User: The target is a phosphotyrosine protein phosphatase I domain-containing protein from Pseudomonadota, and the binder is a 92-residue minibinder.

Target sequence: MFNVLFLCTGNSKRSVMAEALLNHWGKGRFKAYSAGSHPKDSVSSDALTVLQNSKIPMEPPRTKSWDEFAQPGAPVMDFVITVCDKAKGEVCPVWPGQPMMAHWGVEDPQRVEGDDPLKQYKEVLRVLDTRIKLFTILPFEKLERLKLKQKLDAIGLERGNQDE

Starting binder sequence: GELERRALREQARFIRRVRREAGGRVTEESMERLAEEVERRLKENLPPDYLVKVFLGGELDGDDEYFQHTMVLFDPKTEEITYLKVTLKVLR

Modelled complex:
């Protein structure tokens, strides 16, 4: 079982989506968590809506401070992955257990006017879905740590584009 | 490449066979079992050290006319990952 922490400043949109996706696609092998440096009061209802519409289950979510995962007794993380650029530049806690760090930055989704107000949320979910599926195929036990880090970073550049 | 095209053909053939034998639709409860079966059969037709994972559903928009799935392969010799998204039209 691998523990994975997704970080974004507010812990209301992107990191929640990543948490839900990995808990879904990685069930039995991964346990995902999410947190923020400056958590918002609540998780975005739009993020929850796009997860529901894509049939990705999410247990009742709460926003969490990243400090919860640096405390004694917190789950020890194997990976810590930032999903927004702002979180990448913030001074984070020293994580117990020396997790592998990676950056999978993705744009902050906003509601838009028009036929599909959640278009940007769906796009973010799609990008994260692709990255998480790629992540779950990696043979963590067989790759040396530097190679695993290189693969993990390369996944963060993947957008799952439809251009053939 | 050729391995990916072969994997797609085997997957499509297997899914069509299962639908014929089951008399129609793949239920959500059975999708995990179908994904596991497709993974097993693809591994039988790929080099034995390839890693394969099949994801059914994840990106469906609720349209019952199309069956969508994702396949990820890892080639341990080249260390390349292949991501394939396949949509199959549901015939009635």

What site does the binder cover?

Advisor: Its three strands lie against a largely helical surface. Target Leu134, Ile137 and Pro139 form a nonpolar patch, bordered by Trp25, Thr130, Lys133, Lys147 and Lys151. All structures and binding effects here are computed, and only experiments could confirm them.

User: The first trial is Val72Ala. Binder Val72, on the second strand, rests against target Lys133, Leu134 and Ile137. Is the variant predicted to bind more strongly?

Advisor: No, it is predicted to bind more weakly. Alanine reaches only target Ile137, and binder Thr70 stops packing against target Lys133. The smaller side chain probably leaves the nonpolar patch underfilled. The starting design remains the running best.

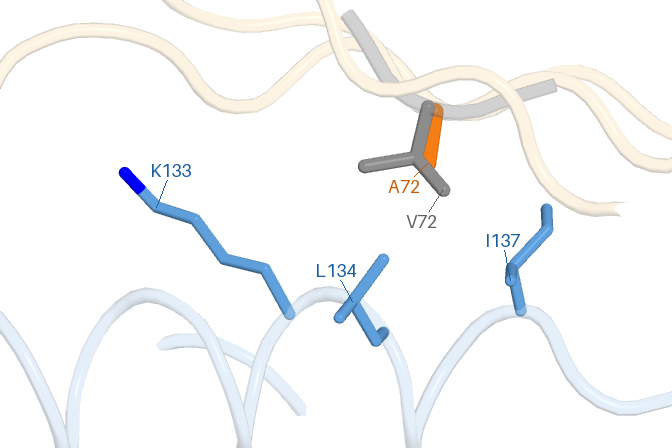
Val72Ala beside target Lys133, Leu134 and Ile137, with the old side chain gray, the new one orange and target residues blue. Only one of the repeated predictions is pictured each time, with dashes for its possible hydrogen bonds; only those that persist from model to model count as bonds in the text.

User: Should Val72Asp, replacing that same valine, bind worse than the running best?

Advisor: Yes, far worse by prediction, with no reliable placement on the target. Burying a carboxylate against leucine and isoleucine likely costs more than nearby target Lys133 can repay.

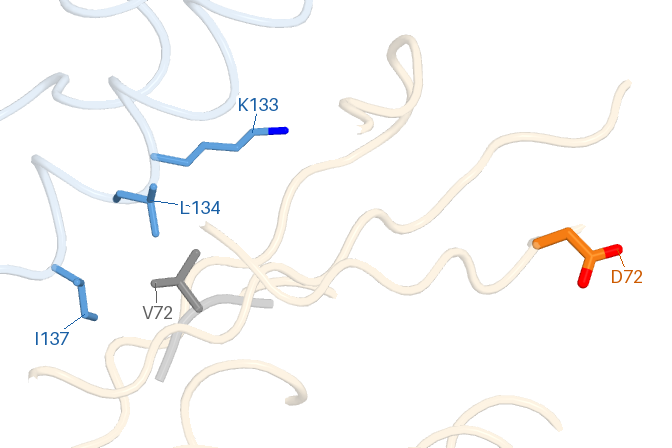
Val72Asp overlaid on the earlier design's pose, with target Lys133, Leu134 and Ile137.

User: Next is Glu28Asp/Leu51Phe/Phe55Ala/Leu73Ile. On the binder's first strand, Leu51 meets target Ile137 and Pro139, and Phe55 meets target Trp25 and Lys133. Second-strand Leu73 grazes target Ile137, while Glu28, on the second helix, has no lasting contact. Would this set impair recognition?

Advisor: Yes, predicted recognition is severely impaired, and no convincing complex forms. Removing the ring at binder position 55 or crowding position 51 could be responsible, but the substitutions cannot be judged separately here.

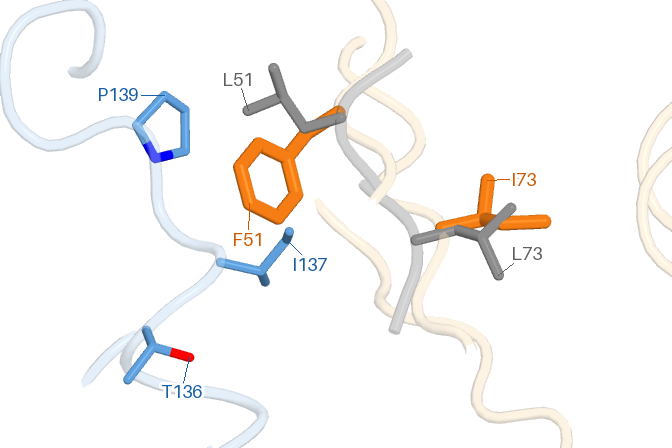
Leu51Phe and Leu73Ile overlaid on the earlier design's pose, with target Thr136, Ile137 and Pro139.

User: Phe55Leu changes only the binder residue lying against target Trp25 and Lys133. Would it be worth keeping?

Advisor: No, predicted binding declines sharply, and the binder's position becomes uncertain. Leucine is still nonpolar, so what is missing is probably the reach and flat face of the aromatic ring.

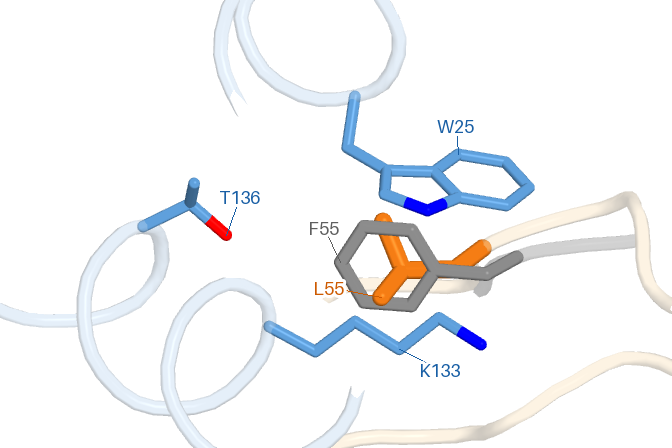
Phe55Leu overlaid on the earlier design's pose, with target Trp25, Lys133 and Thr136.

User: Binder Glu80, on the third strand, only brushes target Lys151. How would you tag Glu80Asp: better, worse or tie?

Advisor: A predicted tie. Aspartate keeps the charge but makes no consistent contact, suggesting that the original touch contributes little. The starting design stays.

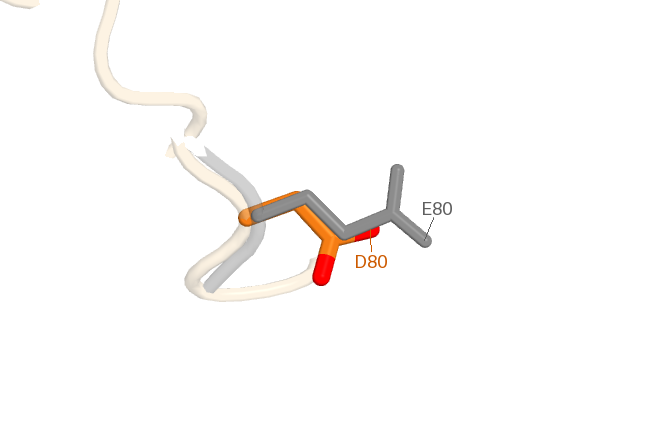
Glu80Asp, with no target residue close enough to be drawn.

User: Binder Gly58, on the first strand, has no stable contact. How does Gly58Val bind compared with the running best?

Advisor: It is predicted to bind much more tightly, and becomes the running best. Valine packs against target Lys55. Binder Leu60 gains a backbone-to-backbone hydrogen bond with target Asn53, and binder Glu28 and Asp61 form salt bridges with target Lys55 and Lys122, respectively. Binder Tyr83 does lose its packing on target Lys133. Valine favors strand geometry far more than flexible glycine does, so it may steady this stretch and position its neighbors.

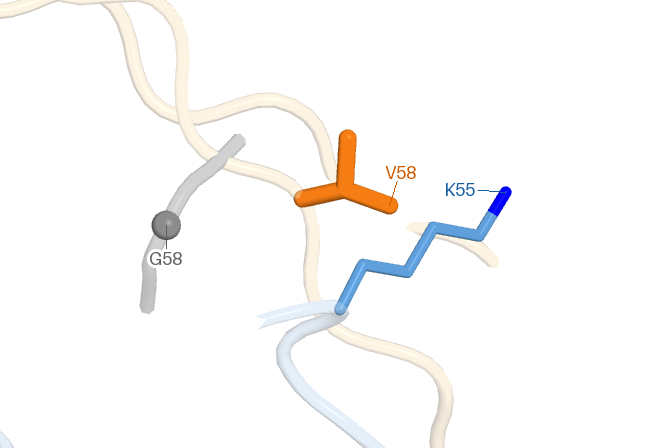
Gly58Val beside target Lys55, with the old binder overlaid on the new pose.

User: Binder Thr70, on the second strand, packs against target Lys133 and hydrogen-bonds to it. Is Thr70Ser predicted to bind more strongly?

Advisor: No, it appears comparable and is not carried forward. Serine keeps both interactions, so threonine's methyl group seems dispensable. Binder Asp61 loses its salt bridge to target Lys122, and binder Tyr83 a hydrogen bond to target Thr130, at no evident cost.

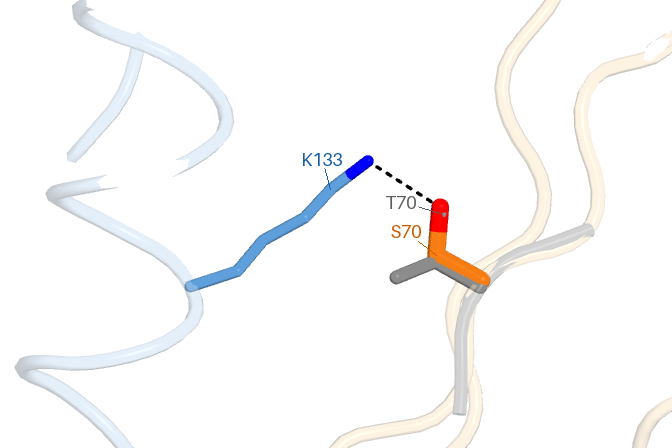
Thr70Ser beside target Lys133.

User: Phe55Lys replaces the binder's ring against target Trp25 and Lys133. Should it bind worse than the running best?

Advisor: Yes, the prediction is far worse. The new lysine still touches both residues and hydrogen-bonds to the backbone of target Trp25. Binder Tyr83 regains target Lys133, while binder Glu28 loses its bridge to target Lys55. As with leucine, the missing ring is the likely problem, perhaps compounded by a positive charge beside target Lys133.

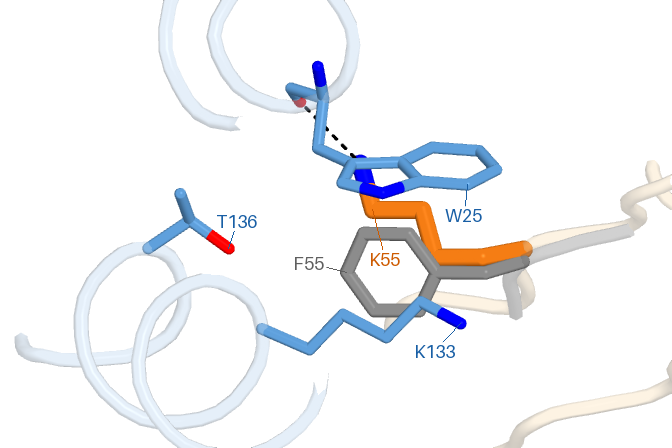
Phe55Lys beside target Trp25, Lys133 and Thr136.

User: Binder Tyr83, on the third strand, hydrogen-bonds to target Thr130 and packs against it and Leu134. True or false: Tyr83His would impair recognition?

Advisor: False; predicted recognition holds steady, and the running best is unchanged. Histidine loses the hydrogen bond but keeps the packing and adds target Glu158. Binder Lys85 now hydrogen-bonds to target Thr130, and binder Ile81 reaches target Leu138, which may compensate.

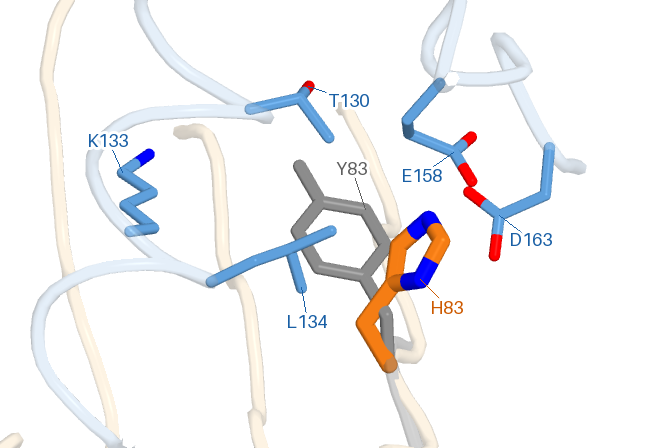
Tyr83His with target Thr130, Lys133, Leu134, Glu158 and Asp163.

User: Now Leu60Val/Asp61Gly/Glu79Ala/Ile81Val. On the binder's first strand, Leu60 bonds to the backbone of target Asn53 and touches target Lys55, while Asp61 pairs with target Lys122. On its third, Glu79 packs and pairs with target Lys147 and makes a backbone hydrogen bond to target Lys151, while Ile81 covers target Leu134 and Ile137. Is this set worth adopting?

Advisor: No, predicted binding declines. Binder Val60 merely packs on target Asn53, Gly61 makes no lasting contact, Ala79 keeps only its backbone bond, and Val81 loses target Leu134. Binder Glu28 also loses its salt bridge. Binder Gln68 and Phe74 gain contacts with target Lys133 and Leu138, respectively, but the combined losses probably outweigh them. No single substitution can be blamed.

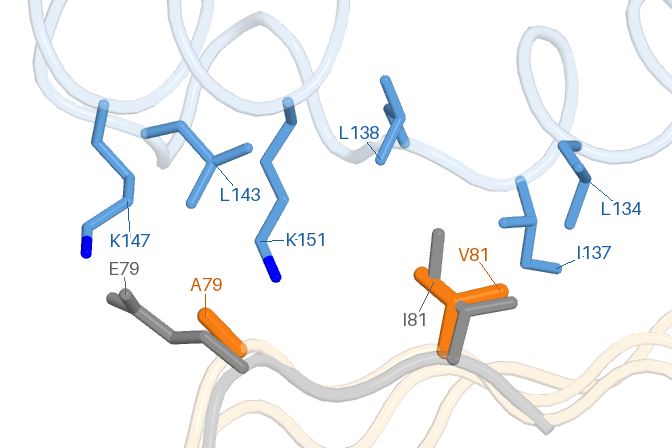
Ile81Val and Glu79Ala with target Leu134, Ile137, Leu138, Leu143, Lys147 and Lys151.

User: Binder Glu28, on the second helix, forms a salt bridge with target Lys55. Is Glu28Leu better, worse or a tie?

Advisor: Better, by prediction, so it joins Gly58Val in the running best. Leucine gives up the bridge and only skims target Lys55, so the contacts do not explain the gain. Exposed salt bridges are often worth little, and leucine may suit the binder's own helix.

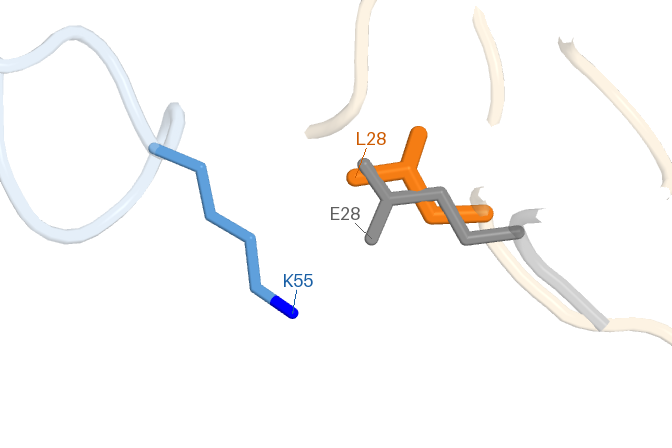
Glu28Leu beside target Lys55.

User: Binder Phe74, on the second strand, rests on target Pro139. How does Phe74Leu compare with the running best?

Advisor: It is expected to bind more weakly. Leucine still touches that proline, while binder Leu60 gains packing on target Asn53 and binder Thr87 a hydrogen bond to target Asp163. These contacts do not account for the decline, though aromatic rings often stack especially well on proline.

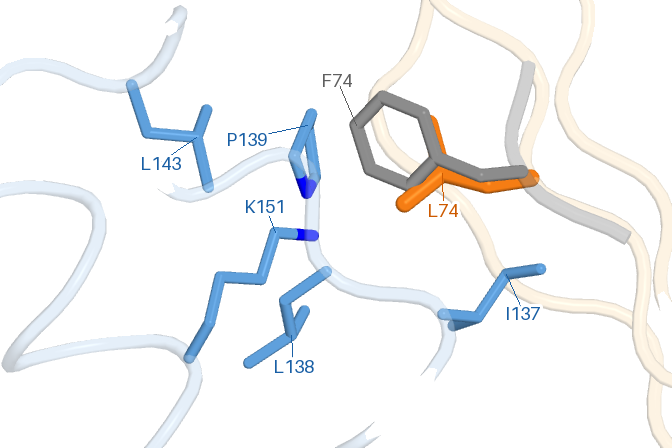
Phe74Leu with target Ile137, Leu138, Pro139, Leu143 and Lys151.

User: Binder Gln68, also on the second strand, has no persistent contact. Is Gln68Phe predicted to bind more strongly?

Advisor: No, more weakly. The ring hardly reaches target Lys133, and binder Leu60 trades its backbone hydrogen bond with target Asn53 for simple packing. The added bulk may shift the binder while burying little surface.

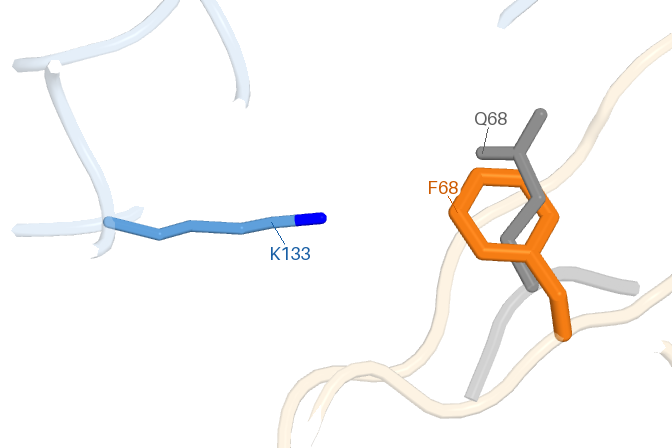
Gln68Phe beside target Lys133.

User: Binder Glu79 packs and forms a salt bridge with target Lys147, and its backbone bonds to target Lys151. Should Glu79Arg bind worse than the running best?

Advisor: Yes, it is predicted to be worse. The packing and backbone bond survive, but arginine puts a positive charge close to target Lys147. Attraction likely turns into repulsion, which fits the decline of the earlier set containing Glu79Ala.

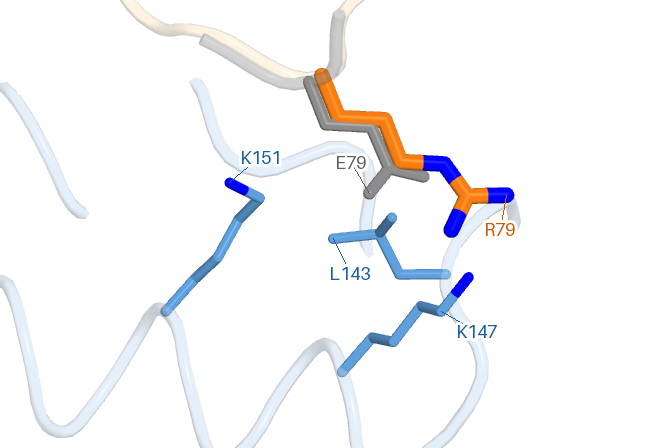
Glu79Arg with target Leu143, Lys147 and Lys151.

User: Binder Leu73 makes only glancing contact with target Ile137. Is it true that Leu73Glu would impair recognition?

Advisor: True, predicted recognition suffers. Glutamate has no regular target contact. Binder Val72 and Ile81 gain packing on target Leu134 and Leu138, respectively, and binder Tyr83 moves its hydrogen bond from target Thr130 to Glu158. None of this clearly explains the result. Strand side chains alternate faces, so Leu73 may mainly support the binder's core, where a charge would be costly.

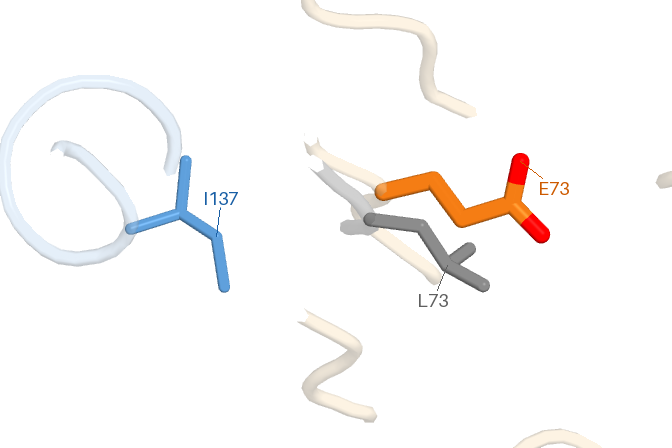
Leu73Glu beside target Ile137.

User: Consider Gly57Ser/Asp64Glu/Lys85Glu/Lys89Arg. Binder Gly57, on the first strand, grazes target Trp25, and Lys85, on the third, brushes target Arg126 and Asp129. Binder Asp64 and Lys89, on the second and third strands, have no steady partners. Would the set be worth keeping?

Advisor: Yes, predicted binding improves, and all four substitutions enter the running best. Binder Ser57 hydrogen-bonds to target Asp129 and Lys133. Binder Glu85 hydrogen-bonds to target Thr130 and lies along the target's C-terminal tail, pairing backbones with Asn161 and Asp163 and packing and bonding with Asn161 and Gln162. Binder Glu64 and Arg89 stay clear of the target.

On the binder's first helix, Ala12 now packs against target Asp163 and Arg16 forms a salt bridge with it. Binder Val58 adds a backbone hydrogen bond to target Ser54, while binder Tyr83 loses its bond to target Thr130. Capturing the tail plausibly helps, but the gain belongs to the set as a whole.

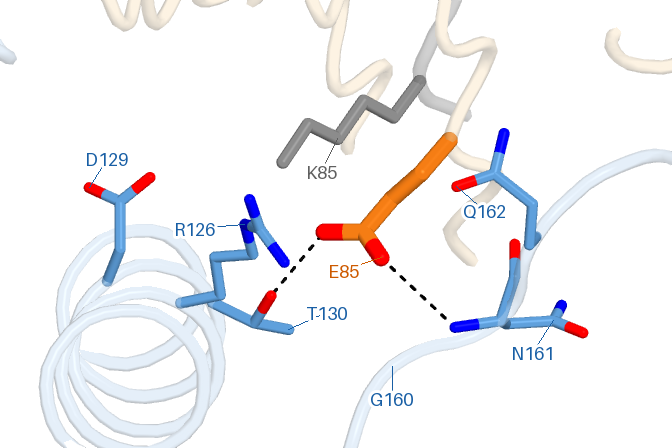
Lys85Glu with target Arg126, Asp129, Thr130, Gly160, Asn161 and Gln162.

User: Binder Leu84, on the third strand, packs against target Asn161 and Asp163. Which tag fits Leu84Tyr: better, worse or tie?

Advisor: Worse, in the prediction. Tyrosine holds neither contact. Binder Ala12 and Arg16 lose target Asp163, and binder Tyr83 loses a backbone hydrogen bond to target Asn161. The larger ring probably displaces the tail.

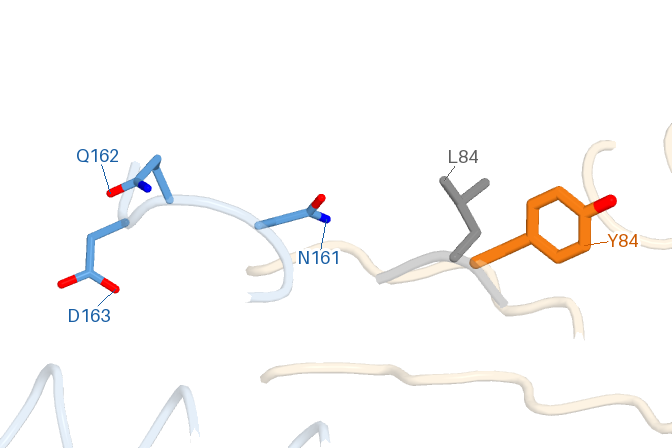
Leu84Tyr with target Asn161, Gln162 and Asp163.

User: Binder Glu85 hydrogen-bonds to target Thr130 and to the tail from Asn161 to Asp163. How does Glu85Leu compare with the running best?

Advisor: It is predicted to bind far more weakly. Leucine retains only packing on target Gln162. Binder Ala12 and Arg16 again lose target Asp163, and binder Val58 stops packing on target Ser54, although binder Val72 regains target Lys133. Even the backbone bonds at position 85 vanish, suggesting that the carboxylate holds the tail where they can form.

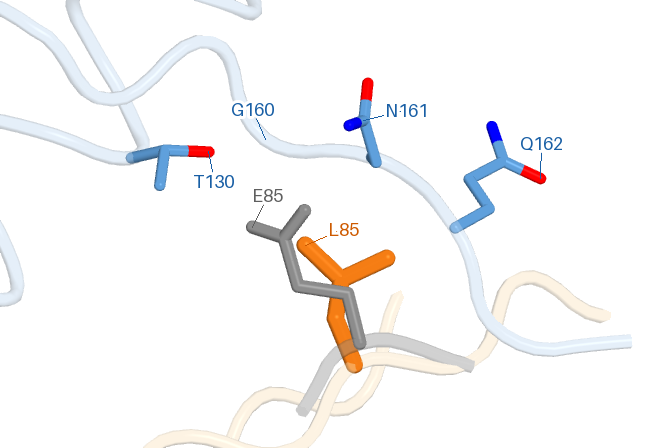
Glu85Leu with target Thr130, Gly160, Asn161 and Gln162.

User: Which design is best overall?

Advisor: The one carrying Glu28Leu/Gly57Ser/Gly58Val/Asp64Glu/Lys85Glu/Lys89Arg. It is predicted to bind far better than the starting design, with a confidently modelled interface.

Final binder sequence: GELERRALREQARFIRRVRREAGGRVTLESMERLAEEVERRLKENLPPDYLVKVFLSVELDGDEEYFQHTMVLFDPKTEEITYLEVTLRVLR

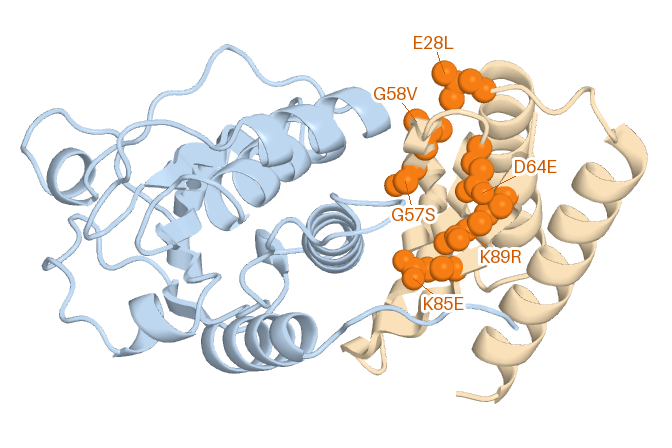
The whole final complex, with the target pale blue, the binder pale orange and side chains that differ from the start as orange spheres.

User: What does this target want from a binder?

Advisor: The predictions favor nonpolar cover over target Leu134, Ile137 and Pro139, supplied by binder Leu51, Val72, Phe74 and Ile81, though Leu51 and Ile81 are never varied alone. They favor phenylalanine at binder position 55, against target Trp25 and Lys133, and valine at 58, beside target Lys55.

Around that center, they favor binder Glu79 opposite target Lys147, and Leu84 and Glu85 along the target's tail. Leucine is preferred at binder positions 28 and 73, perhaps for the binder's own structure. Position 70 tolerates serine, 80 aspartate and 83 histidine.

They disfavor shrinking or charging binder Val72, removing the rings at 55 and 74, placing a positive charge at 79, adding aromatic bulk at 68 or 84, and making 85 nonpolar.